Side-chain swaps in an antibody Fv directed at the toxin RelE3

Target, toxin RelE3 from Gammaproteobacteria: MATVVYSARALDHLEQAFAFLRRENPRAARESVVAIRSAATLLAAHPLAGRRLHGDIRELVISFGQTGYVALYRFVPARQEIRILAIRHQRELHYRP

Starting Fv: VH: QVQLVQSGAEVKKPGSSVKVSCKASGGSISNEAISWVRQAPGQGLEWMGWIFPVFGLANYAQKFQGRVIITADESSNTAYMELNSLKSEDTAVYYCAKKLVVPSPRTGGYDYVGFDIWGQGTMVTVSS VL: DIVLTQTPLSLPVSLGDQASISCRSSQSLVDDDGDSRLHWYLQKPGQSPKLLIYKASNRFSGVPDRFSGSGSGTDFTLKISRVEAEDLGVYFCSQDLRYRVTTFGAGTKLELK

In silico complex, binder last:
């Protein structure tokens, strides 16, 4: 099984997204902790589960309640590592930038 | 206001390990990003790494990668820093600290800048 | 990789003097919001560091107005308009521009002549 590691960038993104979510929806924030752990377990067993975007970069939607996170990652086969590169809060379906 | 109280001074032999605790009061540790900073006698400040306790995820300064383990226990409201394979140059005061949280206009969330709350420090002496 | 260079390393003063401490960064500290992520601390003997100024010029709560910070990008200054005995100690600048990675300047000791 592969090892999941987080970049400093991804950890910073996760902290910012969680702080925002916790203020706006504390229940969803707690659910997101479980969802992140489940996603890490999924990627450890199935490194290619995420949708391929470009080159070796993949994206995984991590759903909880009516919202989610989106994680950008790379699988490094030689090291059996999943590298989480970035995390963002998923926008709602009815709202675009 | 969160306050951080650290464990007492320790004397260690080279090659051993030390684990320093940092207990939060006036708030939950889960709400705080906790950093560890050390200071050798007569020297400057050196950032070691930080933990995001609610996820149990930590990141370390490159210098300490492989020797330091930063953890948190939400049930005891305490963060820990463990430093392995101690050498005499690891003699220092070890501090835990939390970031100042200010509103971020760009994201509509929060920005984390500097360290507004520090523990009292834990002297770790490594001598033969 | 970001190096902060403080000058002077030692600053002898008399009480009531104006004091000025410089911090220079090897790289720009301007973040995406246009703020410079440079912070100032005072460490008195036997004490933990205390935050004075965050983001170059913002005085932290409870810090006397005789302390002021200025500068942007790479060059920063902390000024004390009238030094008091409680201001003696070591001043550090720090930066946290990228991903919570923090570096500190070597410190400037403010001491009596």
């Amino acid at each position: 099984m592969a090892t999941v590691v987080y970049s400093a960038r991804a950890l910073d993104h996760l902290e910012q997204a969680f702080a925002f979510l916790r203020r706006e929806n504390p229940r969803a924030a707690r659910e997101s902790v479980v969802a992140i752990r489940s996603a890490a377990t999924l990627l450890a067993a199935h490194p290619l589960a995420g949708r391929r975007l470009h080159g070796d970069i993949r994206e995984l939607v991590i759903s909880f309640g009516q919202t989610g996170y989106v994680a950008l990652y790379r699988f490094v086969p030689a090291r059996q590592e999943i590298r989480i590169l970035a995390i963002r809060h998923q926008r709602e379906l009815h709202y675009r930038p | 206001q969160v306050q951080l109280v650290q464990s007492g001074a320790e004397v260690k032999k080279p090659g051993s390990s030390v684990k320093v605790s940092c207990k939060a009061s006036g708030g939950s540790i889960s709400n705080e990003a906790i950093s560890w900073v050390r200071q050798a006698p007569g020297q400057g400040l050196e950032w070691m790494g930080w933990i995001f306790p609610v996820f149990g995820l930590a990141n370390y300064a490159q210098k300490f990668q492989g020797r330091v383990i930063i953890t948190a226990d939400e049930s005891s409201n305490t963060a820990y820093m463990e430093l392995n394979s101690l050498k005499s140059e690891d003699t220092a005061v070890y501090y835990c600290a939390k970031k100042l949280v200010v509103p971020s206009p760009r994201t509509g969330g929060y920005d984390y800048v500097g360290f507004d709350i520090w523990g009292q420090g834990t002297m770790v002496t490594v001598s033969s | 990789d970001i190096v902060l260079t403080q000058t002077p390393l030692s600053l002898p003063v008399s009480l009531g003097d104006q004091a000025s401490i410089s911090c220079r960064s090897s790289q720009s500290l301007v973040d995406d919001d246009g703020d410079s992520r440079l912070h100032w601390y005072l460490q008195k003997p036997g004490q933990s560091p205390k935050l004075l100024i965050y983001k170059a010029s913002n005085r932290f709560s409870g810090v006397p107005d005789r302390f002021s910070g200025s500068g942007s990008g790479t060059d920063f200054t902390l000024k004390i308009s009238r030094v008091e005995a409680e201001d003696l100690g070591v001043y550090f600048c720090s930066q946290d521009l990228r991903y919570r990675v923090t570096t500190f300047g070597a410190g400037t000791k403010l001491e009596l002549k």

The site centers on a helical stretch of the target, A8 to R23. In the starting model, CDR-H2 covers a hydrophobic patch formed by L11, L14, F18, V33 and I36, while CDR-H1, CDR-H3 and CDR-L3 meet charged residues including D12, E15, R22 and R23. Antibody residues are marked HC (heavy chain) or LC (light chain) and numbered sequentially along each chain; unmarked residues belong to the target. Each step is compared with the baseline, the best design up to that point. All structures and effects described here come from computation, not experiment.

Step 1. HC N31->F with HC Y110->M is predicted to bind worse. In CDR-H1, HC F31 adds packing on F18 and hydrogen-bonds to R22 through its backbone. In CDR-H3, HC M110 touches A19 and R23 but has no hydroxyl to keep the tyrosine's hydrogen bond to R23. That loss may contribute, although the contacts are mixed, with HC E32 gaining a salt bridge to R22. The baseline is unchanged.

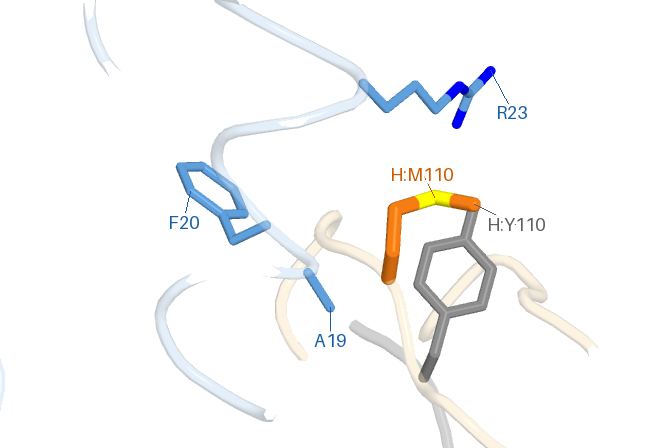
HC Y110->M beside A19, F20 and R23, with the old side chain gray, the new one orange and target residues blue. Dashes in these pictures mark polar contacts in a single prediction; the text goes by what most predictions agree on, which may be fewer bonds.

Step 2. HC Y112->G with LC Y99->P is strongly disfavored by the calculation, and no reliable complex emerges. HC Y112 lies against E15 and A19, and LC Y99, in CDR-L3, against A8, R9 and D12. Removing both rings probably strips support from the helix, and glycine and proline may also reshape their loops. Both swaps are dropped.

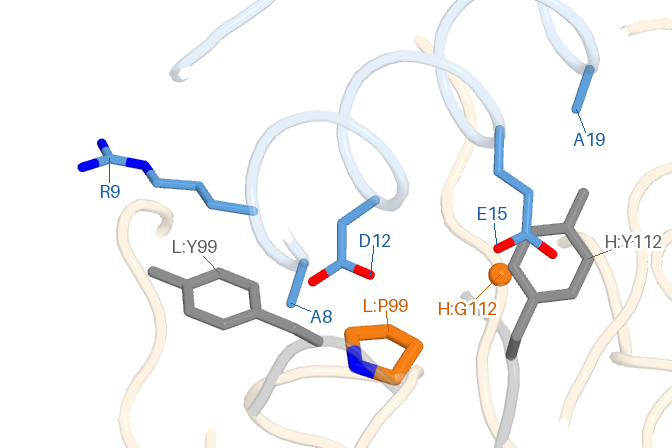
LC Y99->P and HC Y112->G with A8, R9, D12, E15 and A19.

Step 3. HC F55->L with HC N59->S is far inferior by the score, leaving the binding mode uncertain. In the baseline's CDR-H2, HC F55 nestles among L14, F18, V33 and I36, and HC N59 touches A8 and L11. The smaller replacements may underfill this surface, and neither is kept.

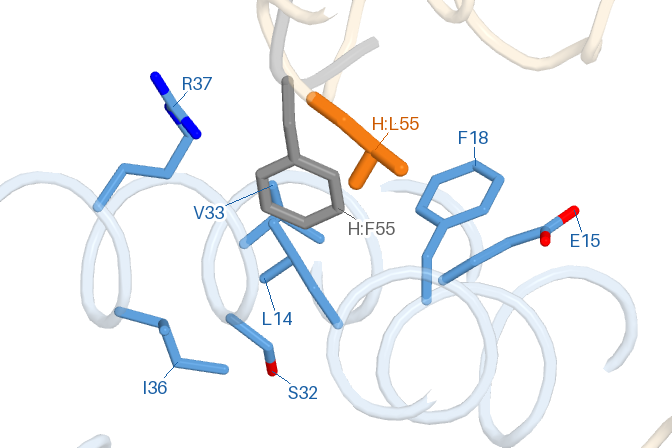
HC F55->L among L14, F18, V33, I36 and R37.

Step 4. HC Y110->S with HC Y112->V leaves predicted affinity about level. HC S110 preserves the hydrogen bond to R23 and touches F20, while HC V112 keeps E15 and exchanges A19 for Q16. Neither ring appears essential in this background when smaller residues make similar contacts. The baseline stands.

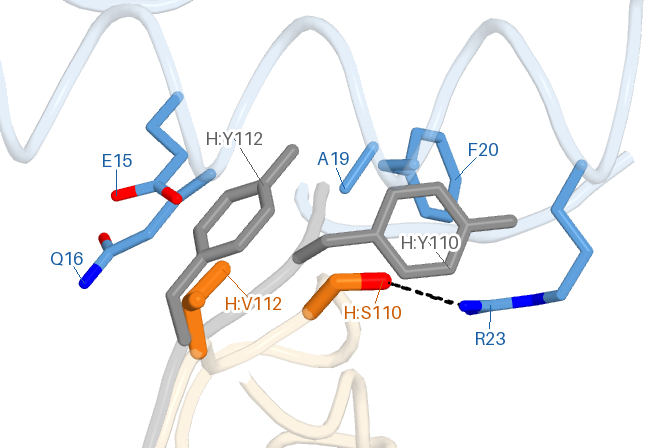
HC Y110->S and HC Y112->V near E15, Q16, A19, F20 and R23, with the old binder overlaid on the new pose.

Step 5. With HC N31->F and HC A33->S, predicted affinity is higher. Whereas HC N31 meets only R22, the phenylalanine also reaches F18, A29, R30 and V33, extending coverage of the hydrophobic patch. HC A33 merely grazes E15, but the serine hydroxyl hydrogen-bonds to it, and HC E32 gains a salt bridge to R22. HC F31 also appears in step 1 without this reach, so its value seems to depend on context. The pair becomes the baseline.

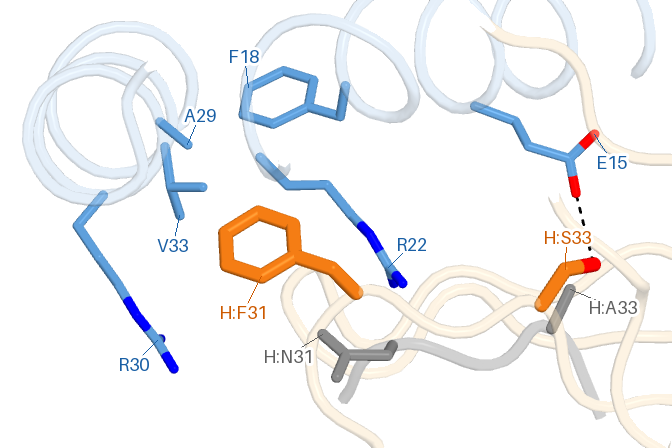
HC N31->F and HC A33->S with E15, F18, R22, A29, R30 and V33.

Step 6. HC Y112->L with LC Y99->R is favored by the calculation. Leucine keeps the tyrosine's packing on E15 and A19 with less bulk. LC R99 gives up A8 and R9 to hydrogen-bond with Q16, while LC R100 picks up A8 and L11 and HC W50 gains a hydrogen bond to E15. The added polar pairing may explain the gain, which cannot be assigned to either swap alone. Both are carried forward.

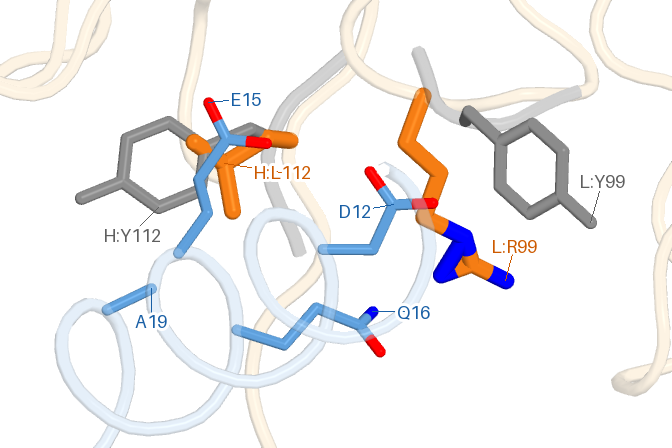
LC Y99->R and HC Y112->L near D12, E15, Q16 and A19, with the old binder superimposed on the new pose.

Step 7. HC V54->L with LC R99->H is expected to hurt considerably. LC H99 retains the hydrogen bond to Q16. HC L54 keeps V33 and gains F18, but lacks the valine's backbone hydrogen bond to R37, and HC F31 loses both F18 and V33. The longer leucine plausibly crowds that ring off the patch. The baseline is retained.

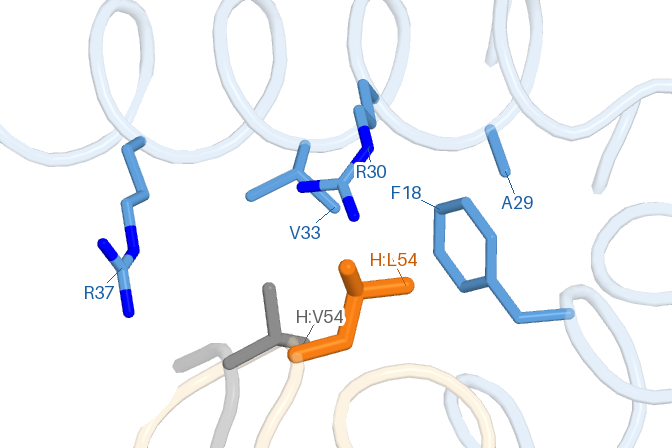
HC V54->L with F18, A29, R30, V33 and R37.

Step 8. HC F52->A with HC Y110->R is predicted to bind much worse, and the model finds no dependable pose. Alanine removes a ring that rests on L14, E15 and F18. Arginine replaces a tyrosine that spans A19, F20, R23 and E24 and hydrogen-bonds to E24. Lost packing and a positive charge near R23 are both plausible causes. The variant is set aside.

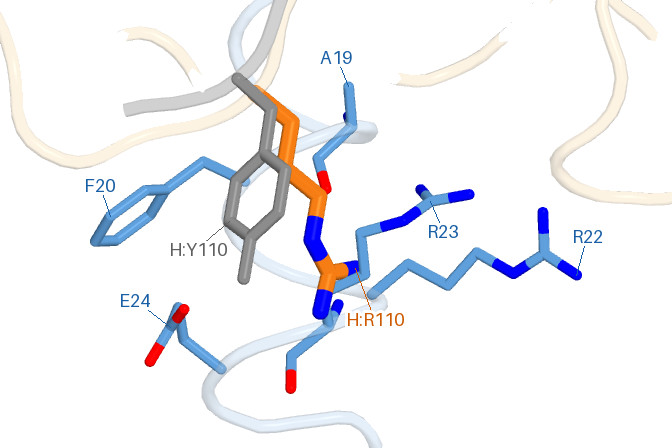
HC Y110->R near A19, F20, R22, R23 and E24, with the variant placed on the earlier design's pose.

Step 9. HC W50->H with HC G108->P is superior by the score. Histidine keeps the L11 contact and the hydrogen bond to E15 with a smaller ring, and HC F52 now reaches L11 too. HC G108 only brushes F20, whereas proline rests on Q16 and may stiffen CDR-H3. CDR-L1 also engages a target loop, with LC D33 forming a salt bridge to R96 and LC D32 touching P97. The swaps enter the baseline together, their separate contributions unknown.

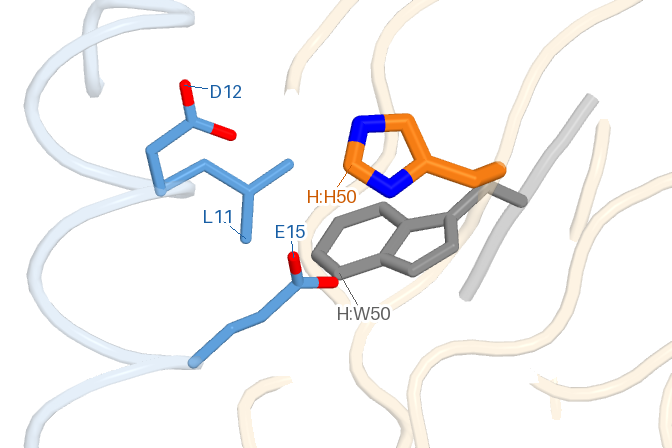
HC W50->H beside L11, D12 and E15.

Step 10. Predicted affinity is much lower with HC S28->K and HC S33->H. HC S28 is marginal to R22, and the lysine finds no stable partner. HC H33 still hydrogen-bonds to E15 and now presses against it, but HC F31 loses A29 and V33, and HC H50 loses L11. A ring may be too bulky where serine suffices. Neither swap is adopted.

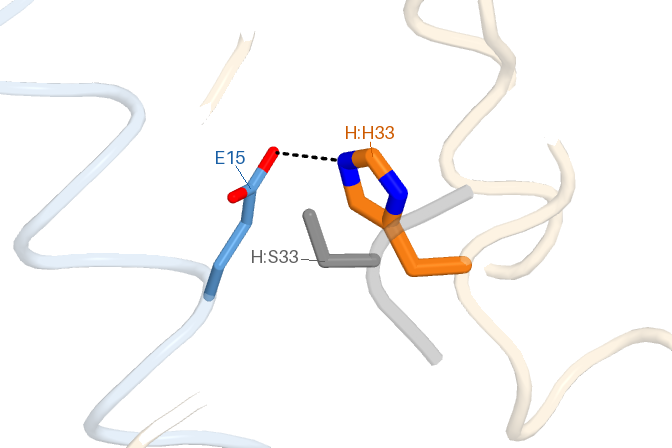
HC S33->H next to E15.

Step 11. HC S28->E with HC A58->F is markedly inferior by the score. The glutamate gains a salt bridge to R30, while HC F58 makes no lasting contact where alanine grazes L11. HC F31 again leaves A29 and V33, and HC S33 loses its hydrogen bond to E15. A peripheral charge pair apparently cannot offset these central losses. The baseline holds.

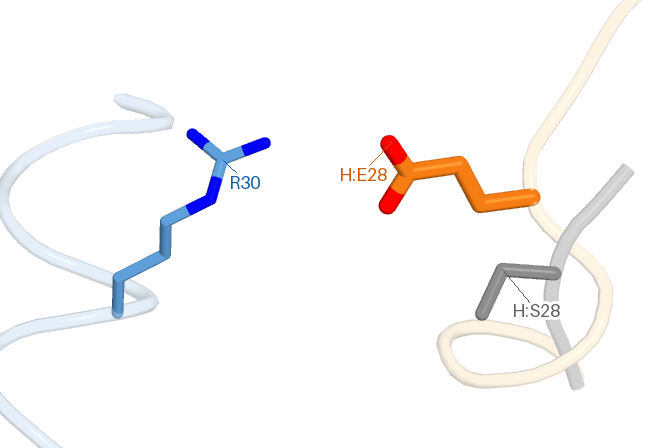
HC S28->E next to R30.

Step 12. The calculation heavily disfavors HC F52->S with HC V101->I. Serine hydrogen-bonds to E15 but forfeits the ring's packing on L11, L14, E15 and F18. In CDR-H3, HC I101 touches A19 in place of R23, and elsewhere HC F31 slips off A29 and V33. As in step 8, a small residue at HC position 52 likely leaves the hydrophobic patch poorly covered. Both swaps are discarded.

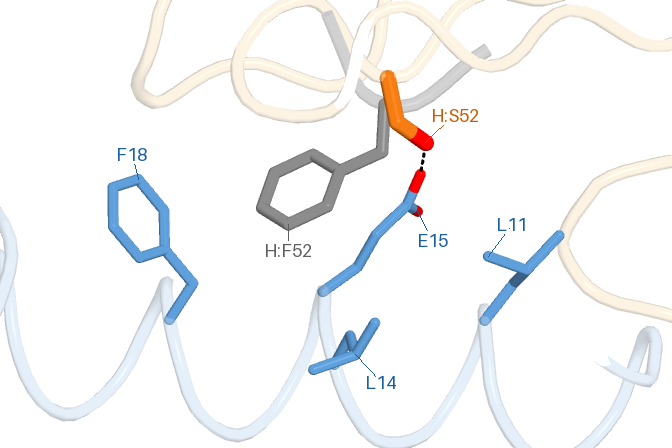
HC F52->S with L11, L14, E15 and F18.

Step 13. HC F55->Y with HC Y110->I is predicted to bind far worse. HC Y55 keeps the phenylalanine's contacts and adds hydrogen bonds to Y6 and, through its backbone, R37. HC I110, however, only skims the helix, losing the tyrosine's packing and its hydrogen bonds to Q16 and E24. This is the more visible cost, but HC F31 also loses V33, and HC H50 and HC F52 lose L11, so the added hydroxyl may not be harmless. The baseline remains.

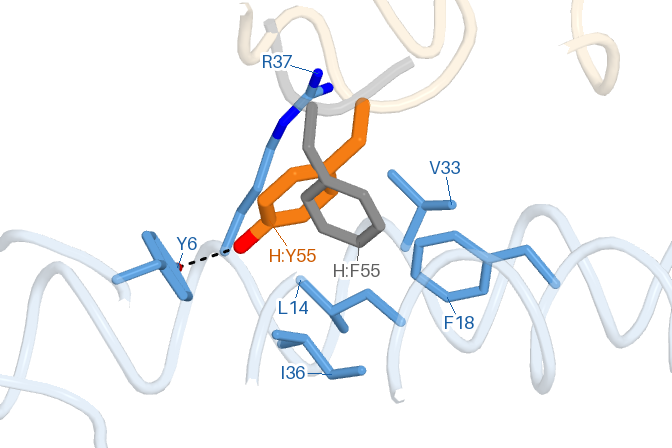
HC F55->Y among Y6, L14, F18, V33, I36 and R37.

Step 14. HC T107->I with LC R99->Y makes little difference to the score. The threonine is barely in reach of R96, and the isoleucine settles against R91. In this baseline LC R99 touches D12 and lies near the like-charged R96; tyrosine removes that proximity and covers A8, R9 and D12. LC R100 in turn loses A8 and R9, and LC D33 its salt bridge to R96, so gains and losses may cancel. The baseline is kept.

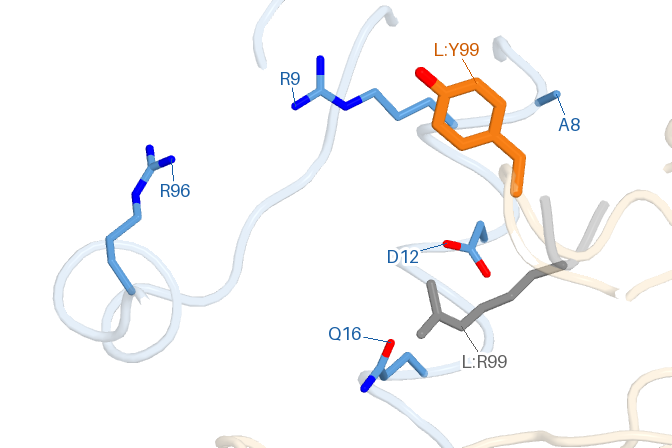
LC R99->Y with A8, R9, D12, Q16 and R96.

Step 15. HC S33->D with HC Y110->I is expected to hurt severely and yields no trustworthy pose. Aspartate replaces the hydrogen-bond donor to E15 with a negative charge that probably repels it. Isoleucine cannot reproduce the tyrosine's side-chain hydrogen bond to E24. Neither change is carried forward.

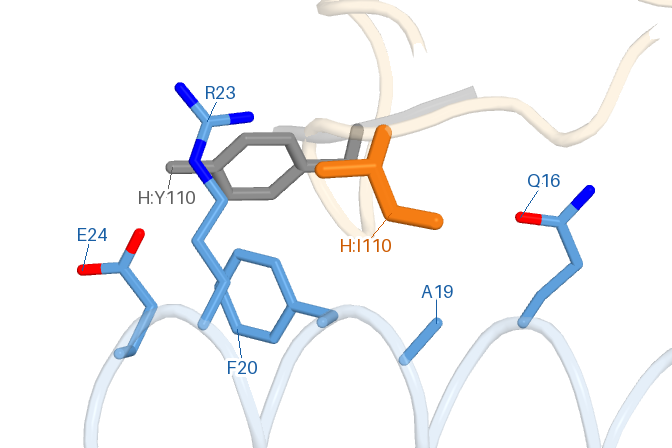
HC Y110->I near Q16, A19, F20, R23 and E24.

Step 16. With HC H50->W and HC V101->K, predicted affinity is far lower and the complex is not modelled with confidence. Tryptophan contacts L11 and E15 in earlier baselines, which casts more suspicion on the lysine, a positive charge placed where valine lies against R23. The larger ring could also fit the present baseline less well. The pair is rejected.

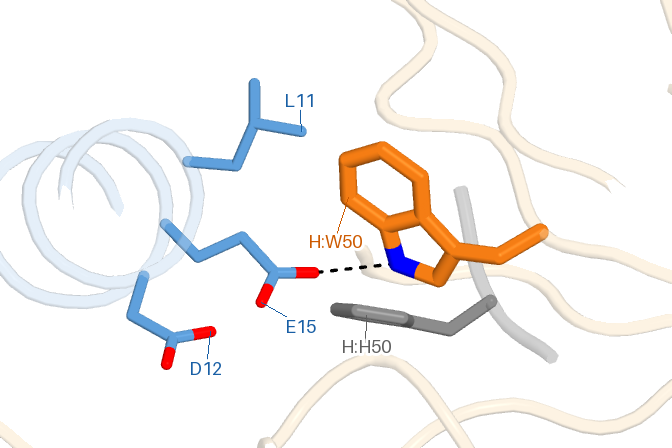
HC H50->W near L11, D12 and E15.

Step 17. HC F52->W with HC Y110->W is predicted to bind much worse, again without a credible pose. The larger rings may not fit where HC F52 meets L11, L14, E15 and F18, or where HC Y110 lies along A19 to E24. No modelled contacts are available to distinguish these possibilities. The baseline is unchanged.

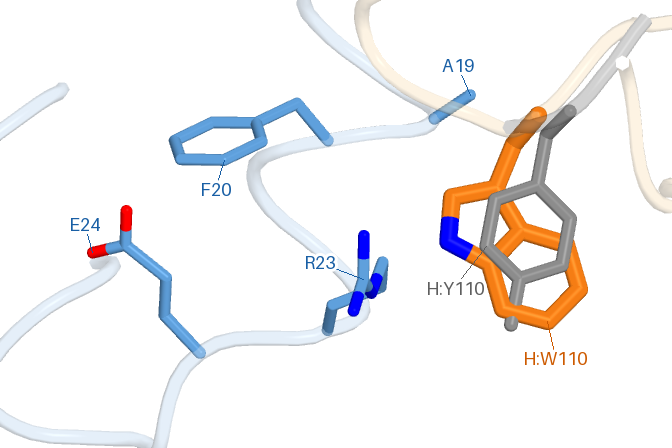
HC Y110->W near A19, F20, R23 and E24.

The best design is that of step 9, which has a confidently modelled interface and is predicted to bind far better than the starting Fv. It carries HC N31->F, HC A33->S, HC W50->H, HC G108->P, HC Y112->L and LC Y99->R.

Final Fv: VH: QVQLVQSGAEVKKPGSSVKVSCKASGGSISFESISWVRQAPGQGLEWMGHIFPVFGLANYAQKFQGRVIITADESSNTAYMELNSLKSEDTAVYYCAKKLVVPSPRTPGYDLVGFDIWGQGTMVTVSS VL: DIVLTQTPLSLPVSLGDQASISCRSSQSLVDDDGDSRLHWYLQKPGQSPKLLIYKASNRFSGVPDRFSGSGSGTDFTLKISRVEAEDLGVYFCSQDLRRRVTTFGAGTKLELK

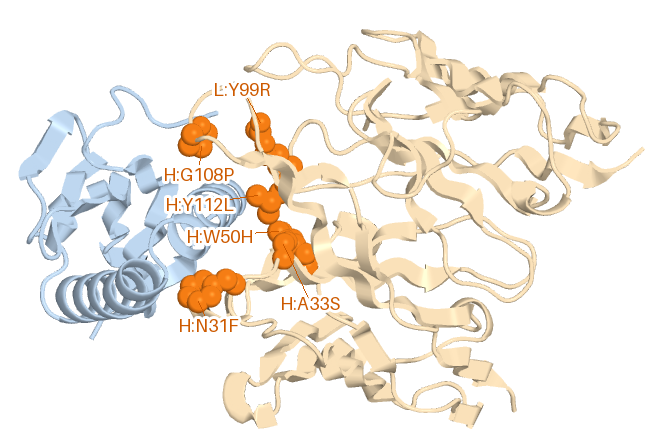
The final complex, with the target pale blue, the binder pale orange and side chains that differ from the start as orange spheres.

Because the swaps come in pairs, preferences at single positions are inferences. The predictions favor covering the target's hydrophobic patch with phenylalanines at HC positions 31, 52 and 55, flanked by HC V54 and HC L57. Contact between HC F31 and V33 is a useful indicator, since every variant seen to lose it fares much worse. E15 is best served by compact hydrogen-bond donors, HC S33 and HC H50. Along Q16 to E24, the calculation favors HC P108, a medium aliphatic residue such as HC L112, and a hydrogen-bonding HC Y110, although serine is tolerated there in the starting background.

Complementary charges surround this core: HC E32 meets R22, framework HC E74 meets R30, LC R100 meets D12, and LC D32 and LC D33 meet R96. LC position 99 appears to accept arginine or tyrosine. The predictions argue against resizing HC F52 or HC F55, adding bulk at HC positions 33 or 54, and placing an acid beside E15 or a base beside R23. They also disfavor gaining an outlying salt bridge or hydrogen bond at the expense of central packing.